Designing a minibinder against a plant F-box protein

An arginine sits where a strand gives way to a helix in the target, an F-box domain-containing protein from a flowering plant (Magnoliopsida). Every structure and effect described here is a prediction, and none rests on a binding measurement.

Target sequence: MELDPHMLQNQSDTSLMEEGNWKRCSRKRVSSSSSSSSSSSSSSSCSPINNLDDGCLMHIFSFLPPIPDRFNTALVCHRWNYLACHPRLWLRVDRSVKDLSEPGVFPSIETAVAASRPGDTILIAAGGVHCVSNIQIKKPICLVGAGELPDDTTLTCSRGADSALEFLSTCKLANLTVKAELGCCLLHRKGRLTIDGCILQCETNPLDYLSCPIVSTANSTEVLPLQEKSNGDGVFVSQTRIEGGAKAVLTSGDLSLQRVRVIYARTSLLFWFDVEQM

Starting binder: RRATLEFGDEVFEFELDDDGEFEFEREDDDDGLRARLVLRDEEGNVLALMSMYEDDGRIVIDIDSDFTLISAEELNEAMKVFAKFFEALLDRR

This is the structural model for those sequences.
């Protein structure tokens, strides 16, 4: 199944990282020297970049940090906005890649996250299982599954890890599946975590009341450096299926659940009545 | 806030910091038990919409809420109360 066009447009939007005027880029550049082929030699030193084809211009944009430089180029005009937000600039995870000769393609999610810059989007290849364990995400990024359906792109976390993914910054997950044998799928520490069109599966353990698909400690009494605590922290879940665990979500912070389906085995219902706040 | 849960001819009230409107649909057989909870503010705006039913031996809970209108704590309490009522209804069978 192809990606939702709405998701792809949202991936080019920096709203995850900043309160964005990203989509307010207006047409700003009007070249008044379109007829300057023979007389305006000074314009060649000032405007040659506008003569590049789209592929060349995107290649130049690929060297810019997504925030703030690429974001600023997206404000210049409609053409630059389209090119700066183009999915070809995204990082990609493809487990079949053994060498790193192709820029922006990585053999694992961990290496892609390590190479990412604030504002990057990482597109994770469908058709396989990606093993993940305690991956800390300290930069504002977006992770997107490449398949038509969320279960086409699966992240699996085995026993012994606290979580598959740990979020220490504003992040978005879209169109992917996260499975955890023990512990939690997603561990949220700080920032605004958005989960859209995902499947979260946690193995049920009747004796482990802390096992749940989503755990947030953003409002805990844990001490953090002052600059790490920000307004608007929370967990925002939409169009997502949650299976297993003793609880669907464990948090004392802001929570939004829109079009969320939670599925339990009948025997697991007994643990609902003792939900603790963190 | 207070929520009202209706099941068959019975109406249940419970203490939430929210007004609730409960819709209950009972299937013709015992496997089709379905319950619905609507939480509203004093002005009638929907804060959360939840339904619970059994499908193929599993309990399904469909949830729709907006964090700007309800806290995570209030939503968790509503889910806890809702699950307790549903479990009690199953046990009465």
């Amino acid at each position: 199944m192809e990606l939702d066009p709405h998701m792809l447009q949202n991936q080019s939007d920096t709203s995850l990282m900043e309160e964005g005027n990203w989509k307010r880029c207006s047409r700003k550049r009007v070249s008044s020297s379109s007829s300057s082929s023979s007389s305006s030699s000074s314009s060649s030193s000032c405007s040659p970049i506008n003569n590049l084809d789209d592929g060349c211009l995107m290649h130049i944009f690929s060297f810019l940090p997504p925030i703030p430089d690429r974001f600023n180029t997206a404000l210049v005009c409609h053409r630059w906005n389209y090119l700066a937000c183009h999915p070809r600039l995204w990082l990609r995870v493809d487990r079949s890649v053994k060498d790193l000769s192709e820029p922006g393609v990585f053999p694992s999610i961990e290496t892609a996250v390590a190479a990412s810059r604030p504002g990057d989007t990482i597109l994770i290849a469908a058709g396989g299982v990606h093993c993940v364990s305690n991956i800390q995400i300290k930069k504002p990024i977006c992770l997107v599954g490449a398949g038509e359906l969320p279960d086409d792109t699966t992240l699996t976390c085995s026993r012994g890890a606290d979580s598959a993914l740990e979020f220490l910054s504003t992040c978005k997950l879209a169109n992917l599946t996260v499975k955890a044998e023990l512990g939690c799928c997603l561990l949220h520490r700080k920032g605004r975590l958005t989960i859209d069109g995902c499947i979260l599966q946690c193995e049920t353990n009747p004796l482990d009341y802390l096992s749940c698909p989503i755990v947030s400690t953003a409002n805990s009494t844990e001490v953090l450096p002052l600059q790490e605590k920000s307004n608007g922290d929370g967990v925002f879940v939409s169009q997502t299926r949650i299976e297993g665990g003793a609880k669907a979500v464990l948090t004392s912070g802001d929570l939004s659940l829109q079009r969320v389906r939670v599925i339990y085995a009948r025997t697991s219902l007994l643990f609902w009545f003792d939900v603790e706040q963190m | 806030r207070r929520a009202t849960l209706e099941f068959g001819d019975e109406v249940f009230e419970f203490e939430l910091d929210d007004d609730g409107e409960f819709e209950f649909e009972r299937e013709d057989d015992d496997d089709g038990l379905r319950a619905r909870l609507v939480l509203r503010d004093e002005e009638g705006n929907v804060l959360a919409l939840m339904s619970m039913y059994e499908d193929d031996g599993r309990i399904v809970i469909d949830i729709d809420s907006d964090f700007t209108l309800i806290s995570a704590e209030e939503l968790n309490e509503a889910m806890k109360v809702f699950a307790k009522f549903f479990e009690a209804l199953l046990d009465r069978r």

That arginine is Arg266. The binder's sixth strand pairs with the target strand leading up to it, and the binder's helix lies alongside. Below, residues numbered up to 93 are the binder's, and higher numbers are the target's.

Step 1. Q: Strand residue Ile63 rests against Leu257, and loop residue Phe67 against Phe236, Asp254 and Ser256. What happens with valine in place of Ile63 and serine in place of Phe67? A: The variant is a better predicted binder and becomes the current lead. The binder shifts, Val63 meets Val260, and Ser67 hydrogen-bonds to the backbone of Leu255. Smaller side chains may let the strands settle together, though neither substitution is tested alone.

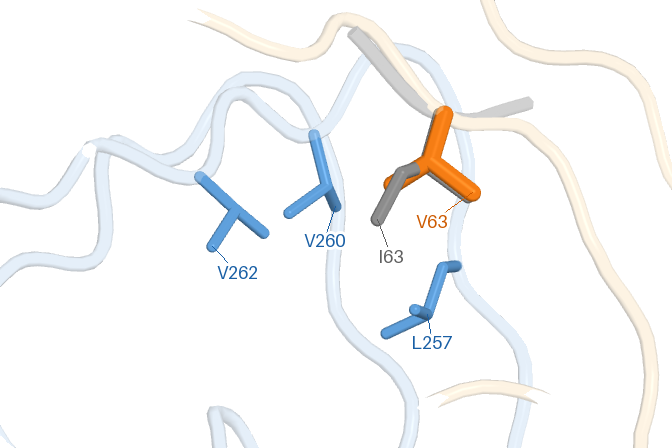
Valine in place of Ile63 near Leu257, Val260 and Val262, with the old side chain gray, the new one orange and target residues blue. Dashes in these pictures mark polar contacts in a single prediction; the description keeps to bonds found in a majority of the models.

Step 2. Q: Val63 touches Val260, while Lys80 on the helix forms a salt bridge with Glu276. How do alanine in place of Val63 and isoleucine in place of Lys80 fare? A: The pair is predicted to be severely damaging. Ile80 reaches Trp272 but cannot pair with a charge, and Ala63 keeps only backbone bonds. Either loss could be responsible.

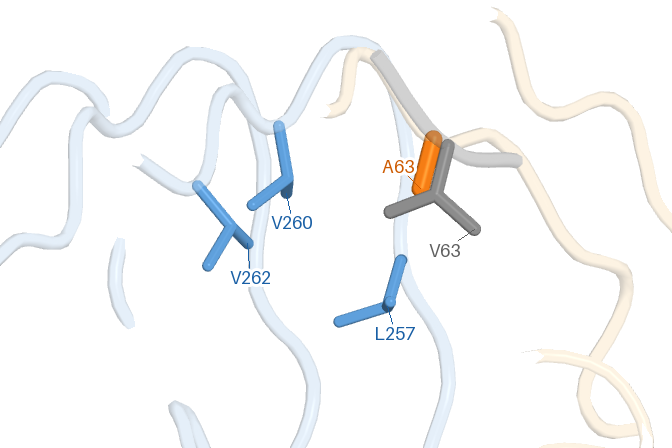
Alanine in place of Val63, beside Leu257, Val260 and Val262.

Step 3. Q: On the strand, Arg58 pairs with Glu243 and leans on Ile263, while Ile59 bonds to the Tyr264 backbone and touches Arg266. What about glutamate in place of Arg58 and histidine in place of Ile59? A: This is a far poorer predicted binder, with no reliable placement on the target. Glu58 might repel Glu243, and histidine may suit the strand less than isoleucine does.

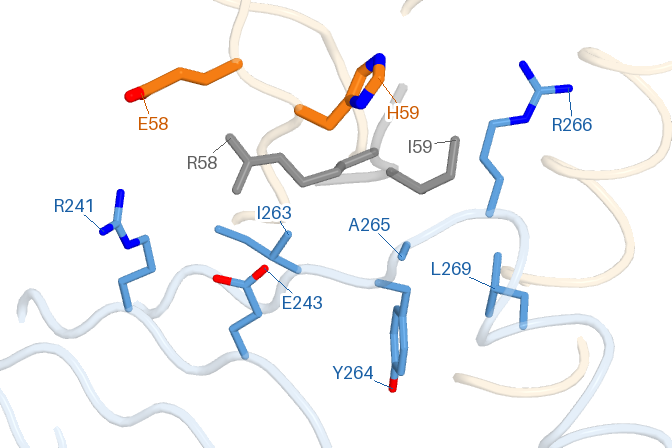
Glutamate in place of Arg58 and histidine in place of Ile59, overlaid on the lead's pose near Glu243, Ile263, Tyr264 and Arg266.

Step 4. Q: Asn76 on the helix touches Lys247 and hydrogen-bonds to the backbone of Ala248 and Val249. What follows from valine in place of Asn76, with tyrosine in place of Val63, which contacts Val260? A: The result is a poorer predicted binder. The pose moves, with Tyr63 against Leu257 and Val262, and Val76 against Val275. These nonpolar contacts apparently fail to replace the asparagine's hydrogen bonds.

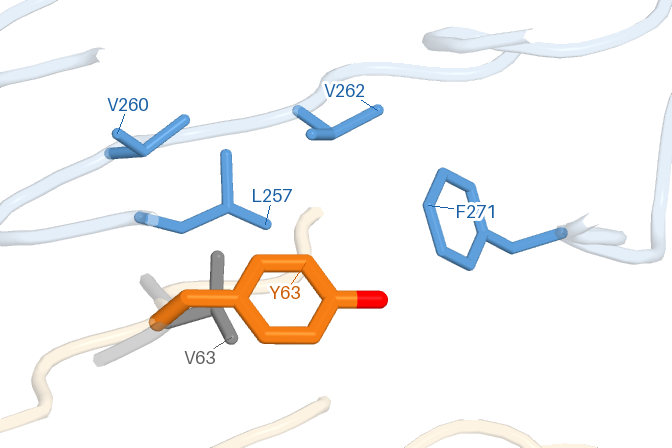
Tyrosine in place of Val63, with Leu257, Val260, Val262 and Phe271.

Step 5. Q: Gly57, in a loop, only grazes Ala265 and Arg266, and Asp62 on the strand forms a salt bridge with Arg261. What comes of aspartate in place of Gly57 and glutamate in place of Asp62? A: Together they are predicted to be advantageous, and both join the current lead. Asp57 makes a backbone hydrogen bond with Arg266, while the longer Glu62 keeps the salt bridge and also lies along Arg261. Glu54 pairs with Arg266 too. Extending the strand pairing plausibly helps.

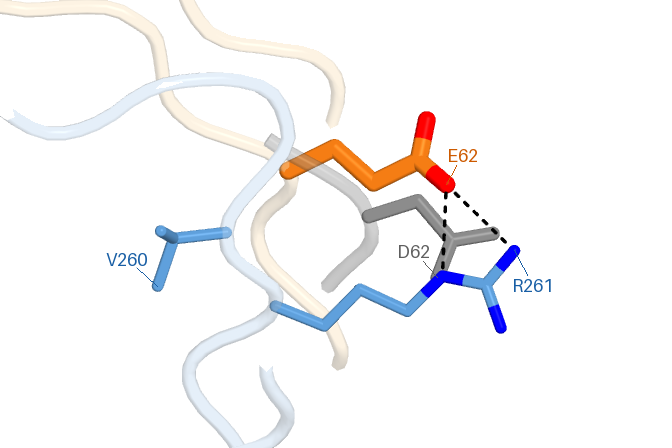
Glutamate in place of Asp62, next to Val260 and Arg261.

Step 6. Q: Asp66 ends the strand, scarcely reaching Leu255 and Ser256, and Phe82 on the helix has no lasting target contact. How does the design take isoleucine in place of Asp66 and tryptophan in place of Phe82? A: It becomes a much poorer predicted binder. The pose shifts, and Ile66 meets Leu257 and Phe273, taking over the Leu257 backbone bond from Ser65. Trp82 stays off the target. The strand's alignment may have been disturbed.

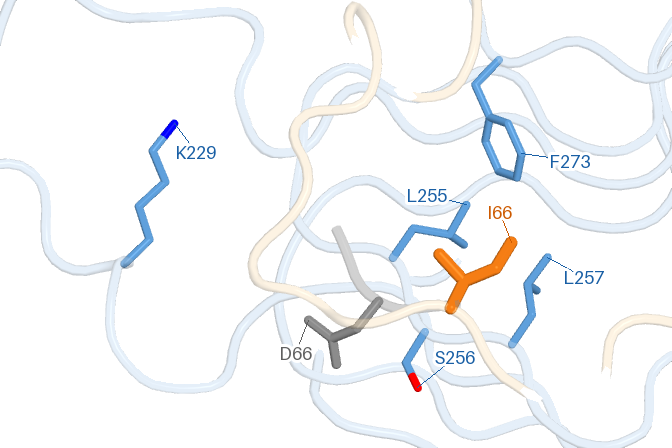
Isoleucine in place of Asp66, near Leu255, Ser256, Leu257 and Phe273.

Step 7. Q: Asp57 bonds to the Arg266 backbone, whereas Glu77 on the helix makes no consistent contact. What do leucine in place of Asp57 and alanine in place of Glu77 do? A: They are predicted to be highly damaging, leaving the binder without a trustworthy pose. Glycine and aspartate both suit tight turns, so leucine may strain this loop, although Ala77 could contribute.

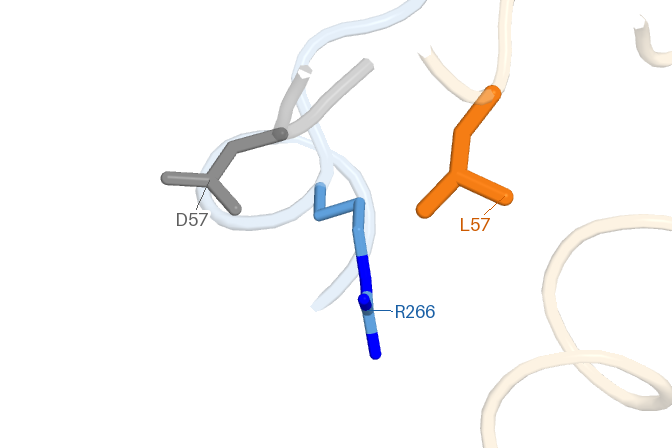
Leucine in place of Asp57, overlaid on the lead's pose beside Arg266.

Step 8. Q: In the current lead, Val63 still touches Val260 and Asn76 still bonds to Ala248 and Val249. What do tyrosine in place of Val63 and valine in place of Asn76 do in this setting? A: They give a far poorer predicted binder, whose position is uncertain. As in step 4, extra bulk or lost hydrogen bonds may be the cause.

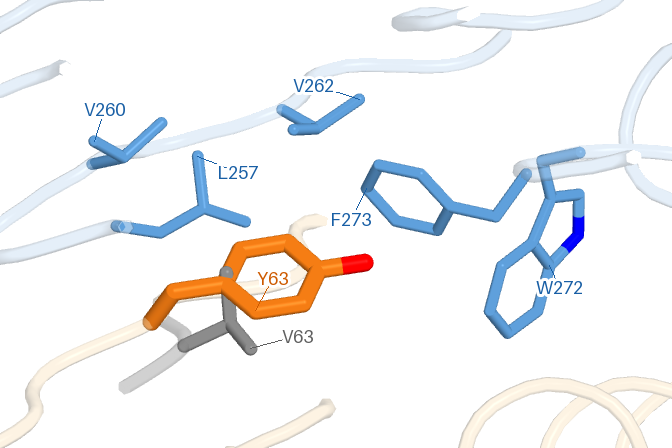
Tyrosine in place of Val63, shown with Leu257, Val260, Val262, Trp272 and Phe273.

Step 9. Q: Gly20, on the third strand, has no regular target contact, and Leu90, late in the helix, just brushes Arg266. What of tyrosine in place of both Gly20 and Leu90? A: The combination is predicted to be damaging. Tyr20 gains no contact, while Tyr90 settles against Arg266. Glu87 leaves that arginine and Lys80 leaves Trp272, so the added ring may nudge the helix.

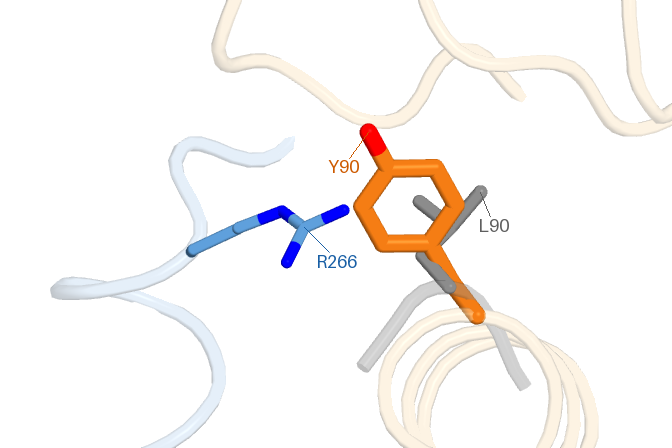
Tyrosine in place of Leu90, beside Arg266.

Step 10. Q: On the helix, Lys84 touches Trp272 and bonds to the Leu269 backbone, while Glu87 forms a salt bridge with Arg266. What results from arginine in place of Lys84 and valine in place of Glu87? A: A better predicted binder emerges and takes over as the current lead. Arg84 lies against Phe273, and Val87 against Arg266. Arginine's flat tip may suit the aromatic ring, and Glu54 still offers Arg266 a charged partner, but the two effects cannot be separated.

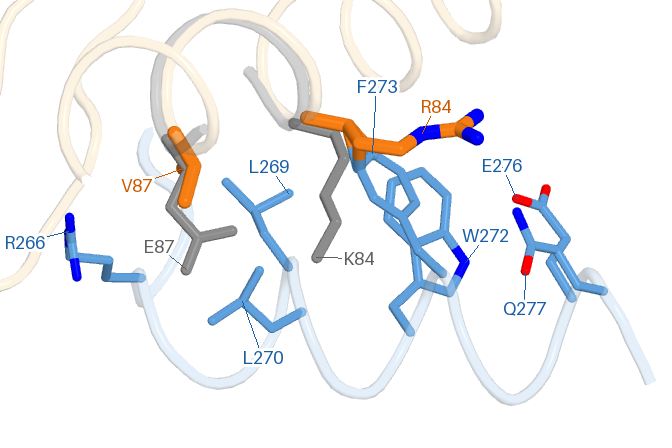
Arginine in place of Lys84 and valine in place of Glu87, facing Arg266, Leu269, Trp272 and Phe273.

Step 11. Q: Glu62 lies along Arg261, and loop residue Thr68 has no steady partner on the target. How do aspartate in place of Glu62 and aspartate in place of Thr68 compare? A: They make a poorer predicted binder. The pose shifts, Asp62 trades packing for a salt bridge with Arg261, and Asp68 finds no partner. Glutamate's length may matter more than the charge pairing.

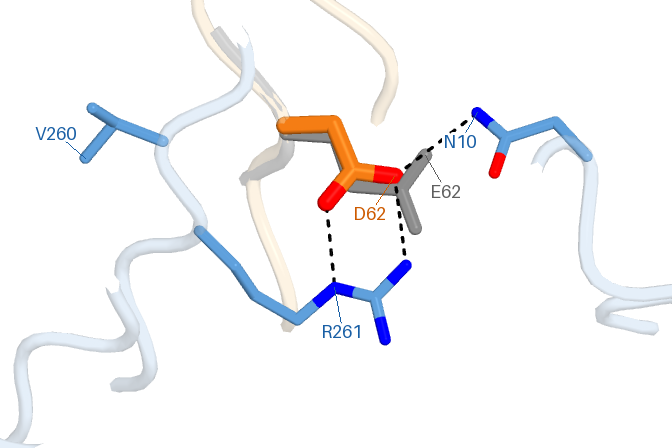
Aspartate in place of Glu62 near Val260 and Arg261, with the earlier binder overlaid on the new pose.

Step 12. Q: Ile61 bonds to the Val262 backbone and rests on Tyr264, and Val63 rests on Val260. What happens with glycine in place of Ile61 and leucine in place of Val63? A: The change is predicted to be very damaging. Leu63 reaches Leu257 and Val262, but Gly61 keeps only its backbone bond, and Asp57 loses its bond to Arg266. Glycine probably leaves a gap and loosens the strand.

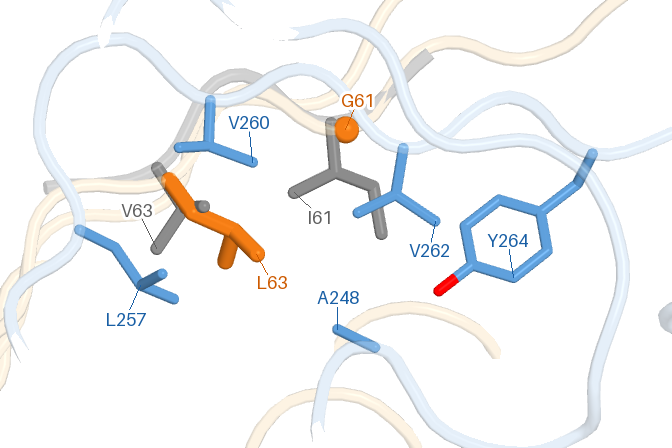
Glycine in place of Ile61 and leucine in place of Val63, near Leu257, Val260, Val262 and Tyr264.

Step 13. Q: Thr68 has no persistent contact, and Ala83 on the helix touches Leu269. What about aspartate in place of Thr68 and leucine in place of Ala83? A: This design is a much poorer predicted binder. Leu83 adds contact with Tyr264, but Asp68 sits near the like-charged Asp254, and Asn76 loses its bond to Ala248. Repulsion, crowding under the helix, or both may be at work.

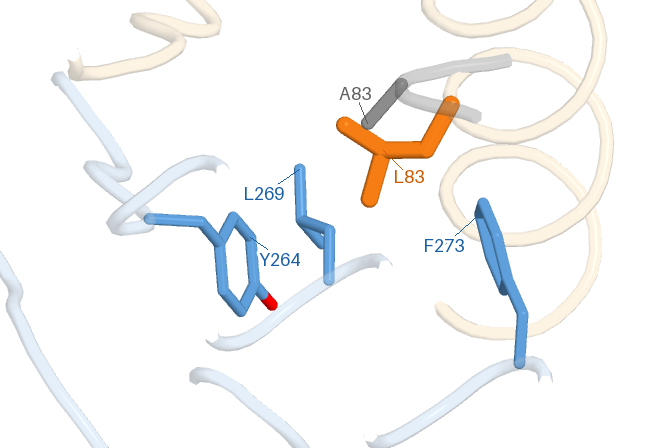
Leucine in place of Ala83, among Tyr264, Leu269 and Phe273.

Step 14. Q: Glu62 packs along Arg261, while Ser67 touches Asp254 and hydrogen-bonds to Leu255. What follows from aspartate in place of Glu62 and proline in place of Ser67? A: The pair is predicted to be strongly damaging. Asp62 again forms a salt bridge with Arg261, while Pro67 touches only Ser256. Proline has neither a backbone NH nor a hydroxyl, which likely explains the lost Leu255 bonds.

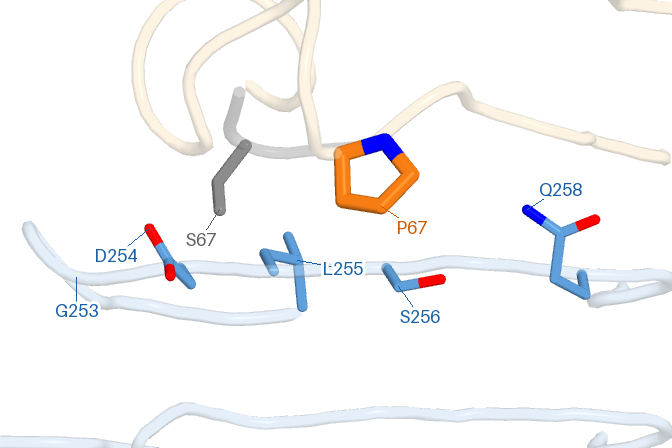
Proline in place of Ser67, near Asp254, Leu255 and Ser256.

The best design comes from step 10 and carries Asp57, Glu62, Val63, Ser67, Arg84 and Val87. It is a far better predicted binder than the start, and its interface is modelled with confidence.

Final binder: RRATLEFGDEVFEFELDDDGEFEFEREDDDDGLRARLVLRDEEGNVLALMSMYEDDDRIVIEVDSDSTLISAEELNEAMKVFARFFVALLDRR

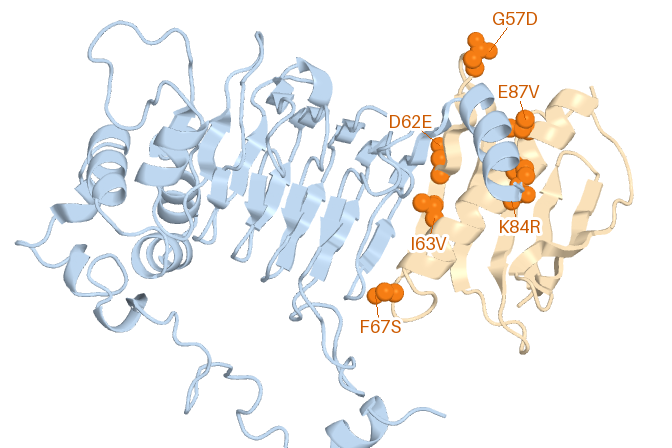
The whole final complex, with the target pale blue, the binder pale orange and the side chains that differ from the start as orange spheres.

The predictions favor a binder strand paired with the target's backbone from Leu255 to Arg266, with turn-friendly Asp57 at one end and small, polar Ser67 at the other. Between them, they favor a positive residue at 58 for Glu243, branched nonpolar residues at 59 and 61, glutamate at 62 along Arg261, and compact valine at 63. On the helix, they favor Asn76 for the backbone of Ala248 and Val249, Lys80 for Glu276, small Ala83, Arg84 against Phe273 and Val87 against Arg266, whose charge is met by Glu54 and Asp91.

They disfavor acids at 58 and 68, glycine at 61, proline at 67, larger or smaller side chains at 63, and added bulk at 83 or 90. Because substitutions always came in pairs, each preference at a single position remains an inference.